Engineer: This site on a Death-on-curing family protein mixes exposed hydrophobic side chains with acidic and basic ones, so a binder has to cover a greasy surface while accommodating the charges around it.

The target sequence is: MPKIRYITVEEAIMLHEDQLQSDGGTSGIRDVGLLESALAQPQASFFGELLHPNISDQAAAYVFHIAKNHPFVDGNKRTAFAVCSAFLLVNGYDFNIAIDELKEIILNVANGSLSKEQLLEIFSKIVVSLDSLETE

The starting minibinder, 63 residues long, is: MSAEELEREIARRLGPRYATPFRGYPPARRRLMLEFVYRLAAGAGDNPRGLRRVRRFLERFLR

This is the structural model for those sequences.
Amino acid sequence: MPKIRYITVEEAIMLHEDQLQSDGGTSGIRDVGLLESALAQPQASFFGELLHPNISDQAAAYVFHIAKNHPFVDGNKRTAFAVCSAFLLVNGYDFNIAIDELKEIILNVANGSLSKEQLLEIFSKIVVSLDSLETE
Amino acid sequence: MSAEELEREIARRLGPRYATPFRGYPPARRRLMLEFVYRLAAGAGDNPRGLRRVRRFLERFLR
């Protein structure tokens, strides 16, 4: 079984900083503990079993916990988007929906319109292996 | 892999423009960014659609 590569705190900060540079927002960490907690969720386990056994669930955990914990001063939704996208790509997966639809899903997580359970269900349907995208 | 080897692999897999934007960074941050970009490219393997998606991600999030 291939080992899943998770996004580190340093990588999340890098993604946060670089995307805010062009858009003019204020970069910065509001609470590093909340960032560490959010980034730990995808690989969280209970009695040796992953709380998020599928890669789609792990991607959803990144989005949910970054958007809800609000660890950065600004750009938490954009950072959630960048982090979950990077997580999937480094592991050979991607989203099979339009970018604007993904942004709307993340907005609805952040404003409380989507529960974590609803987000998990959505991601189970839209996360696909890059190998499934190779047809021409 | 050395930073120079990472740059060569990124250039081979994605194209040279994706290997060089970090040369003005402090050495530890440059290494972090090169390793990250390499892992994105490796995740796509030889899949042309995957490699295009990685390039678009980099253009959107790491400019």

Analyst: All the structures and outcomes here come from a prediction model, and real binding may differ.

Engineer: What does the swap R29I do, in the binder's third helix?

Analyst: It ranks far lower. R29 forms salt bridges with target E17 and D18, which isoleucine cannot do. That loss may be the cause, but the variant cannot be placed reliably on the target.

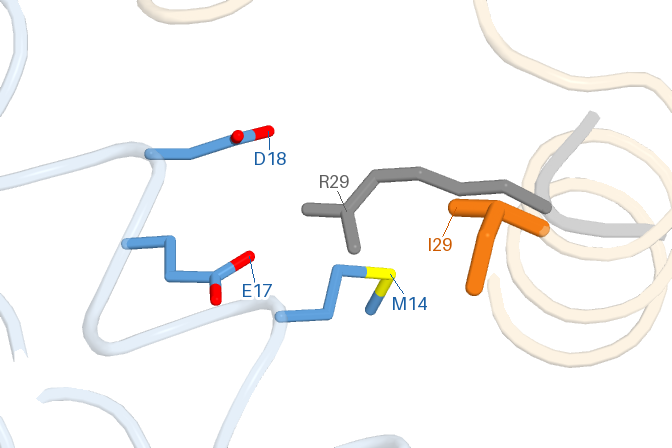
R29I, overlaid on the parent's pose, with the old side chain gray, the new one orange, and target M14, E17 and D18 blue. In every panel, a dashed line is a polar contact in that particular model; the text goes by what most predictions agree on, which may be fewer bonds.

Engineer: And F57M, in the fourth helix?

Analyst: The modelled interface deteriorates. Phenylalanine lies against target L15, A82, S85, A86 and L89, while methionine misses L15 and A82. A flexible chain probably fills this broad patch less well than a ring.

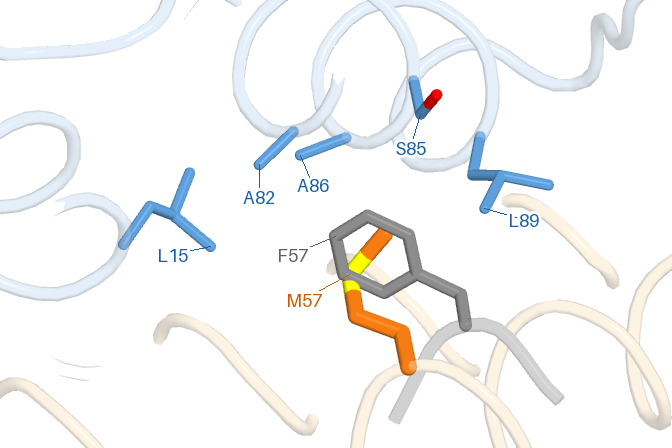
F57M beside target L15, A82, S85, A86 and L89.

Engineer: What about R53G/F57N/R60Y, all in that helix?

Analyst: This variant is far inferior by the score, with no dependable binding position. It removes the salt bridge from R53 to target D94, the hydrophobic F57 ring, and the R60 charge near target K103. Their effects cannot be separated.

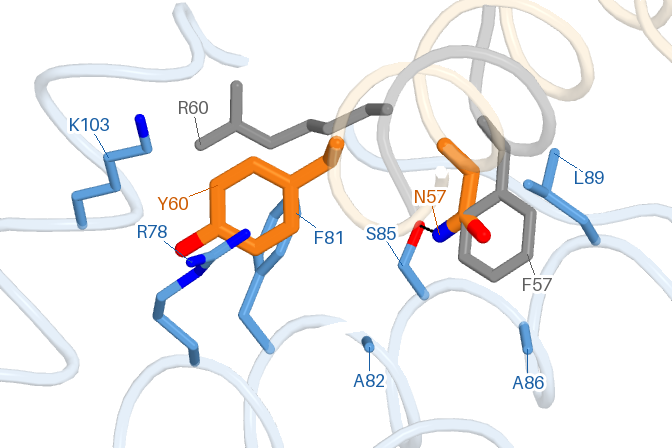
F57N and R60Y with target F81, A82, A86, L89 and K103.

Engineer: How does R29Y fare?

Analyst: It is predicted to bind worse. Tyrosine rests against target M14 but gives up the salt bridges to E17 and D18. Together with the isoleucine result, this suggests that the starting design benefits from a positive charge here.

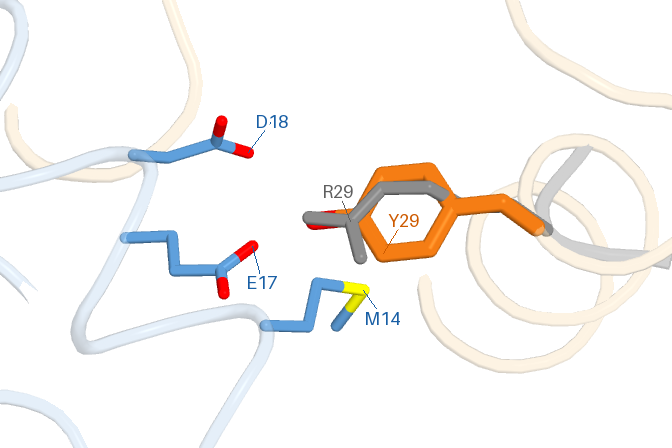
R29Y near target M14, E17 and D18.

Engineer: What happens with A44F, in the third helix?

Analyst: It ranks lower. Alanine only grazes target L89 and L130, whereas phenylalanine contacts both, plus G92. However, binder N47 loses its hydrogen bond to the L130 backbone, so the added bulk may disturb its surroundings.

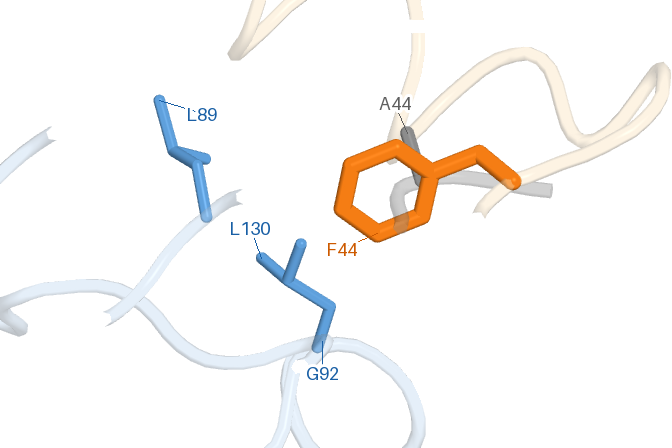
A44F with target L89, G92 and L130.

Engineer: And R49A, in the fourth helix?

Analyst: The modelled interface improves, and this becomes the parent sequence. Alanine still touches target L133, though arginine's hydrogen bond to that backbone is gone. Binder R53 gains a hydrogen bond to the backbone of target F95, so the smaller residue may let the helix settle more favorably.

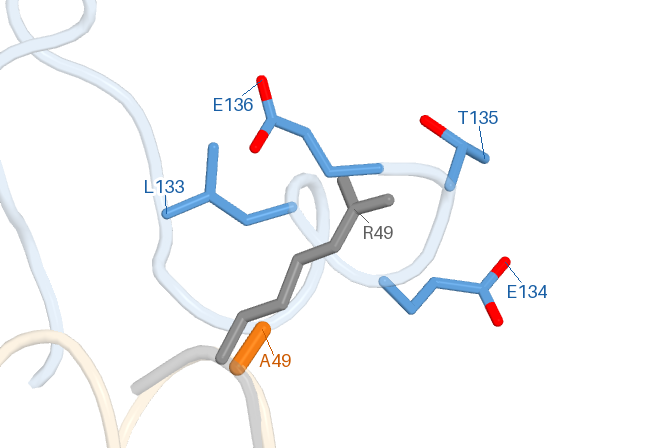
R49A beside target L133, E134, T135 and E136.

Engineer: What does M33Y/G43S/G50Y do, across the third and fourth helices?

Analyst: The ranking is essentially unchanged, so the parent sequence stays. Y33 touches target M14 as methionine does. Where the glycines make little contact, S43 hydrogen bonds to the target backbone at V90, and Y50 at L89 and G92. Losses elsewhere, including the bond from binder N47 to target L130, may offset these gains.

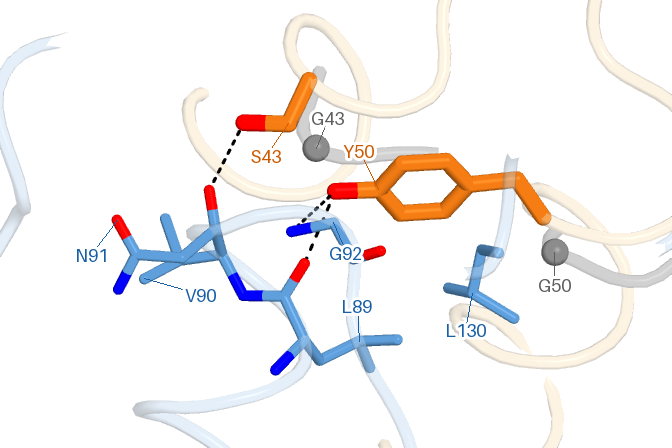
G50Y and G43S with target L89, V90, G92 and L130.

Engineer: How about R39D, in the third helix?

Analyst: It is predicted to bind better and is carried forward. Arginine puts a positive charge beside target R5, whereas aspartate forms a salt bridge with it. The gain could reflect the new attraction, relief from repulsion, or both.

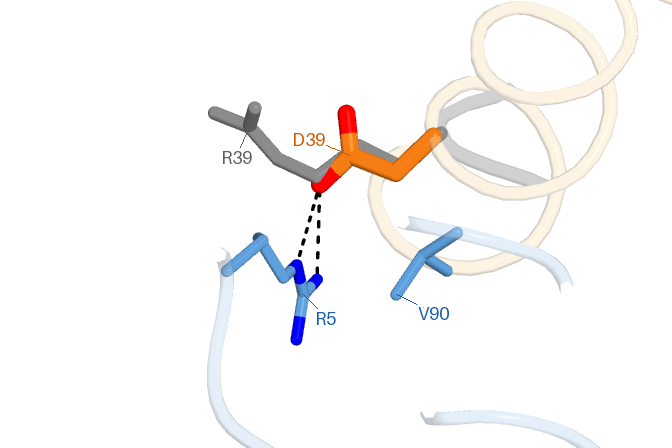
R39D near target R5 and V90.

Engineer: What comes of F36Y/A49L/R63Y?

Analyst: It ranks far worse. In the third helix, Y36 keeps target E11 and A86 but trades M14 and L15 for R5 and I7. L49 reaches target E134 as well as L133, and the terminal Y63 has no lasting contact where arginine skims target S22. The shifted ring is a plausible cause, but this variant alone cannot establish that.

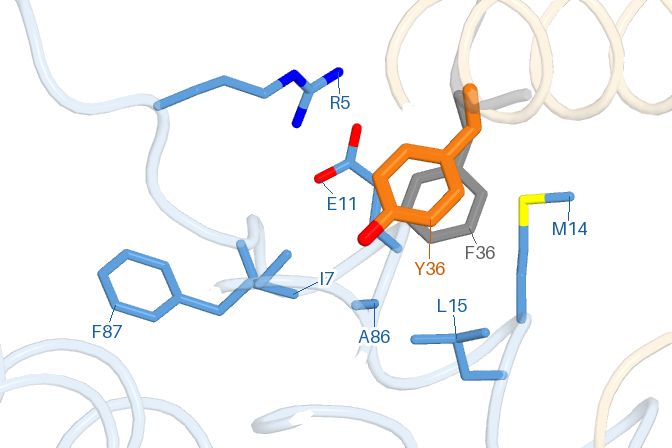
F36Y among target R5, I7, E11, M14, L15 and A86.

Engineer: And F57H?

Analyst: The modelled interface deteriorates sharply. Histidine keeps target S85, A86 and L89 but loses L15 and A82, and binder F61 and L62 also lose hydrophobic contacts. A smaller, more polar ring seems poorly suited to this largely nonpolar patch.

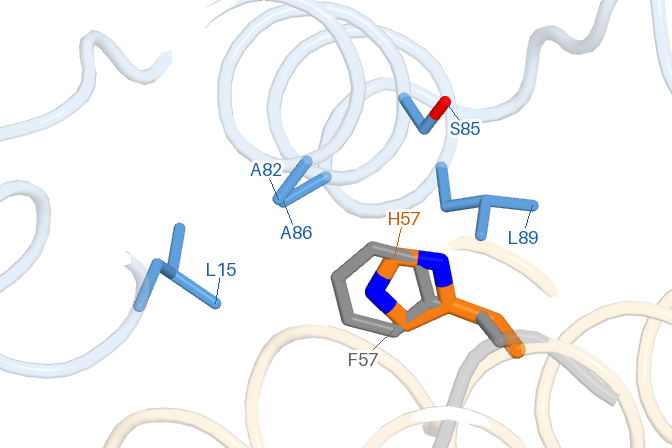
F57H with target L15, A82, S85, A86 and L89.

Engineer: What does G50A change?

Analyst: It is about level by the score and is not kept. Alanine's methyl group rests on target L130, which glycine hardly reaches, but that small contact brings no evident benefit.

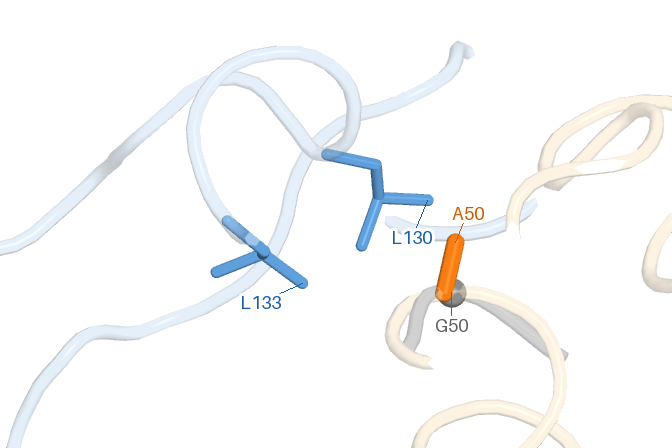
G50A near target L130 and L133.

Engineer: What about F36Y by itself?

Analyst: It is predicted to bind much worse. Phenylalanine sits among target E11, M14, L15 and A86, while tyrosine here contacts V90 instead. Burying the added hydroxyl is probably costly enough to displace the ring. This swap could therefore suffice to explain the F36Y/A49L/R63Y result.

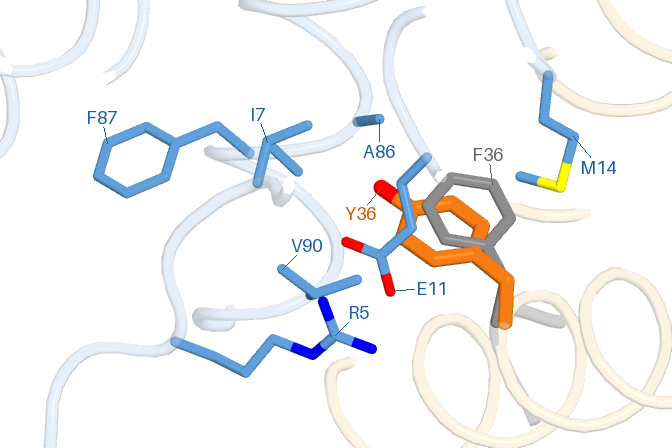
F36Y with target E11, M14, A86 and V90.

Engineer: How does F61I do, in the fourth helix?

Analyst: It ranks about the same, and the parent sequence stands. Phenylalanine contacts target F81 and A82, whereas isoleucine contacts Q19. This position appears less dependent on its ring than binder positions 36 and 57.

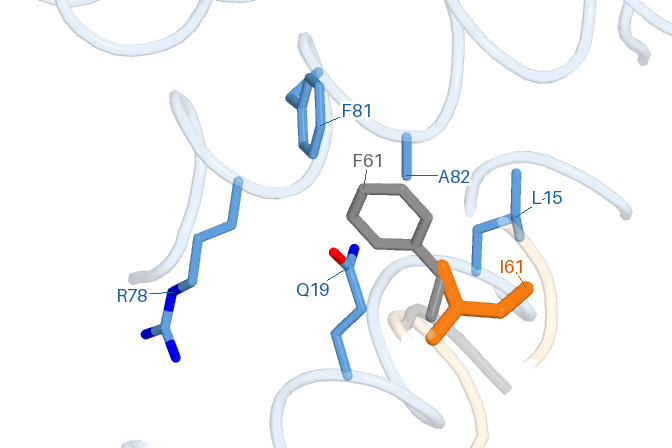
F61I beside target Q19, F81 and A82.

Engineer: And G50E?

Analyst: By the score, it is far inferior. Glutamate reaches target L130 but brings a negative charge close to D131, and several third-helix contacts disappear. Since alanine is tolerated here, as is tyrosine alongside other swaps, charge is a likelier problem than size.

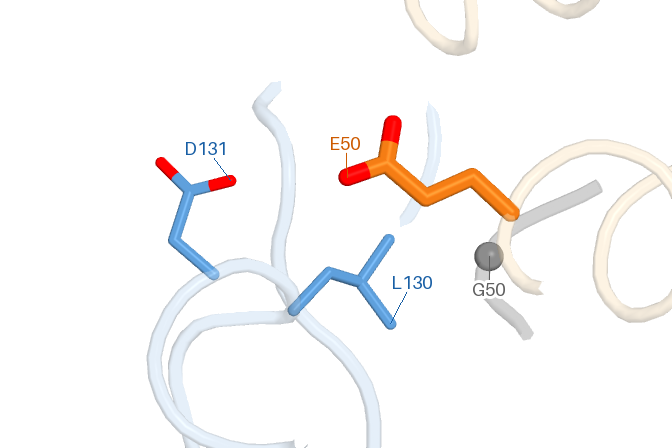
G50E with target L130 and D131.

Engineer: What happens with D39A?

Analyst: Predicted binding holds roughly steady, and D39 stays. Alanine loses the salt bridge and only brushes target R5 and V90. This suggests that R39D helps mainly by removing arginine and its repulsion, with the bridge adding little.

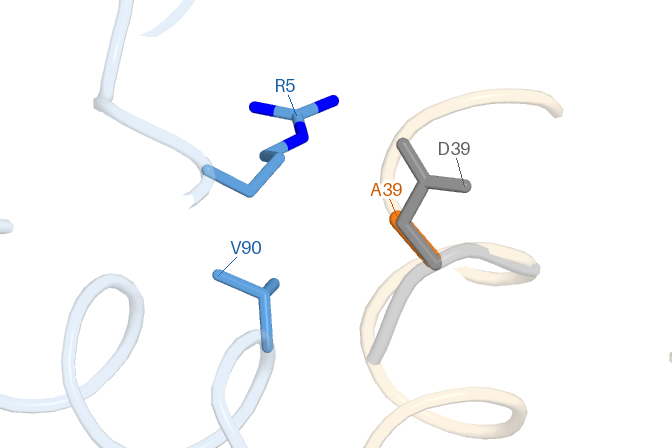
D39A near target R5 and V90.

Engineer: What about E4D/L32F/E35R, in the first and third helices?

Analyst: It ranks higher and becomes the parent sequence. F32 keeps leucine's contacts with target E10 and M14 and adds E11, while binder positions 4 and 35 make no consistent target contact before or after. The larger ring may help, but no variant isolates it. Binder R29 also loses its salt bridges, and Y25 its hydrogen bond to target D18, so those links seem dispensable in this setting.

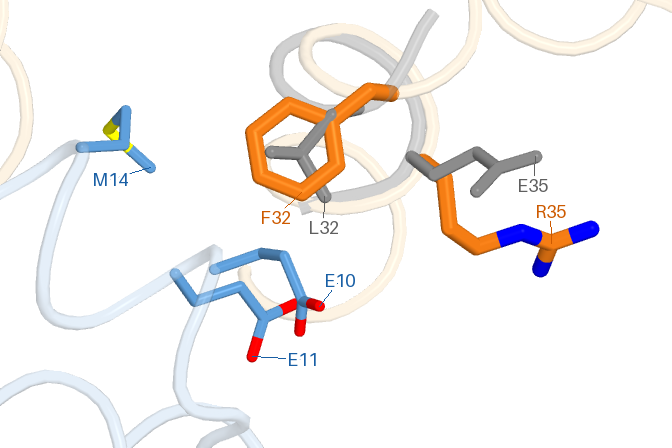
L32F and E35R with target E10, E11 and M14.

Engineer: And P48A, at the start of the fourth helix?

Analyst: The ranking hardly moves, so proline stays. Proline has no persistent target contact and alanine only skims target T135, consistent with a peripheral position.

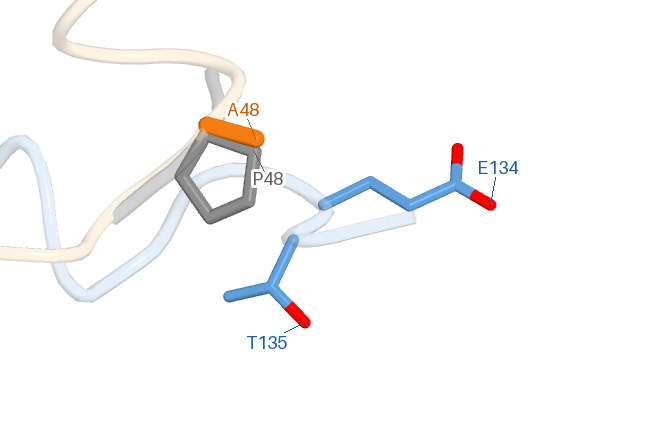
P48A near target E134 and T135.

Engineer: How does F57L fare?

Analyst: It ranks much lower. In this parent sequence, phenylalanine spans target A82, S85, A86 and L89, and leucine keeps only A86. Binder R53 also loses its hydrogen bond to target F95. Hydrophobicity alone seems insufficient without the ring's breadth.

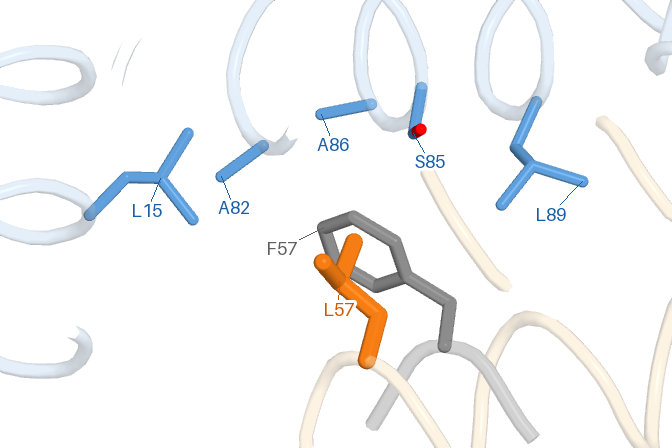
F57L beside target A82, S85, A86 and L89.

Engineer: What does R29Q/M33G/F57L do?

Analyst: The modelled interface deteriorates greatly. Q29 loses arginine's faint contact with target M14 and E17, G33 nearly gives up methionine's hold on M14, and L57 misses target A82 and S85. F57L alone causes a large drop, so the cost of the other swaps is unclear.

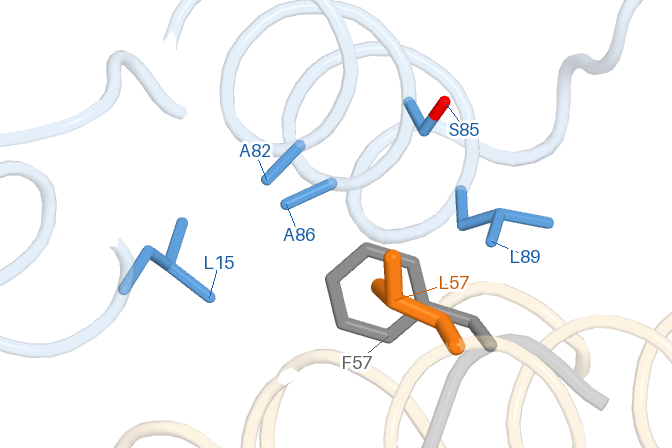
F57L with target L15, A82, S85, A86 and L89.

Engineer: Which design comes out best overall?

Analyst: The one carrying E4D/L32F/E35R/R39D/R49A, which ranks far higher than the start and has a confidently predicted interface.

Its sequence is: MSADELEREIARRLGPRYATPFRGYPPARRRFMLRFVYDLAAGAGDNPAGLRRVRRFLERFLR

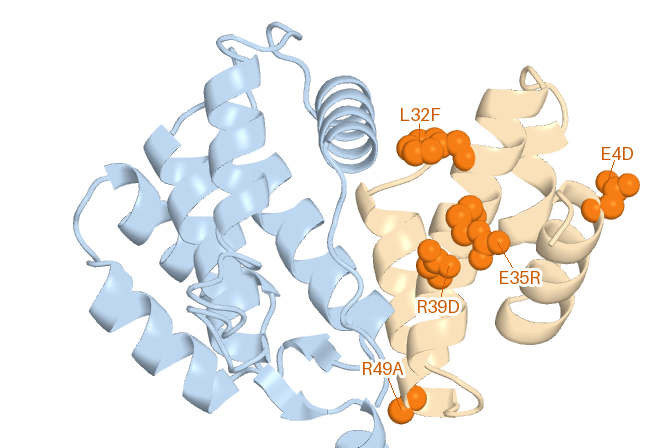
The whole final complex, with the target pale blue, the binder pale orange, and side chains that differ from the start as orange spheres.

Engineer: So what does this target want from a binder?

Analyst: The predictions favor a hydrophobic face built from the binder's third and fourth helices. The clearest preferences are phenylalanine at position 36, against target M14, L15 and A86, and at position 57, across target A82, S85, A86 and L89. Binder F32, M33, L40, F61 and L62 extend that face, with isoleucine tolerated at 61. Binder R53 adds polar links to target D94 and the F95 backbone, though it is never swapped alone.

Around that face, the predictions favor alanine over arginine at binder position 49, and aspartate or alanine at 39. Arginine is preferred at 29 while it bridges to target E17 and D18. They disfavor tyrosine at binder position 36, smaller or more polar residues at 57, and phenylalanine at 44. They also argue against like charges: positive at 39 beside target R5, or negative at 50 beside target D131.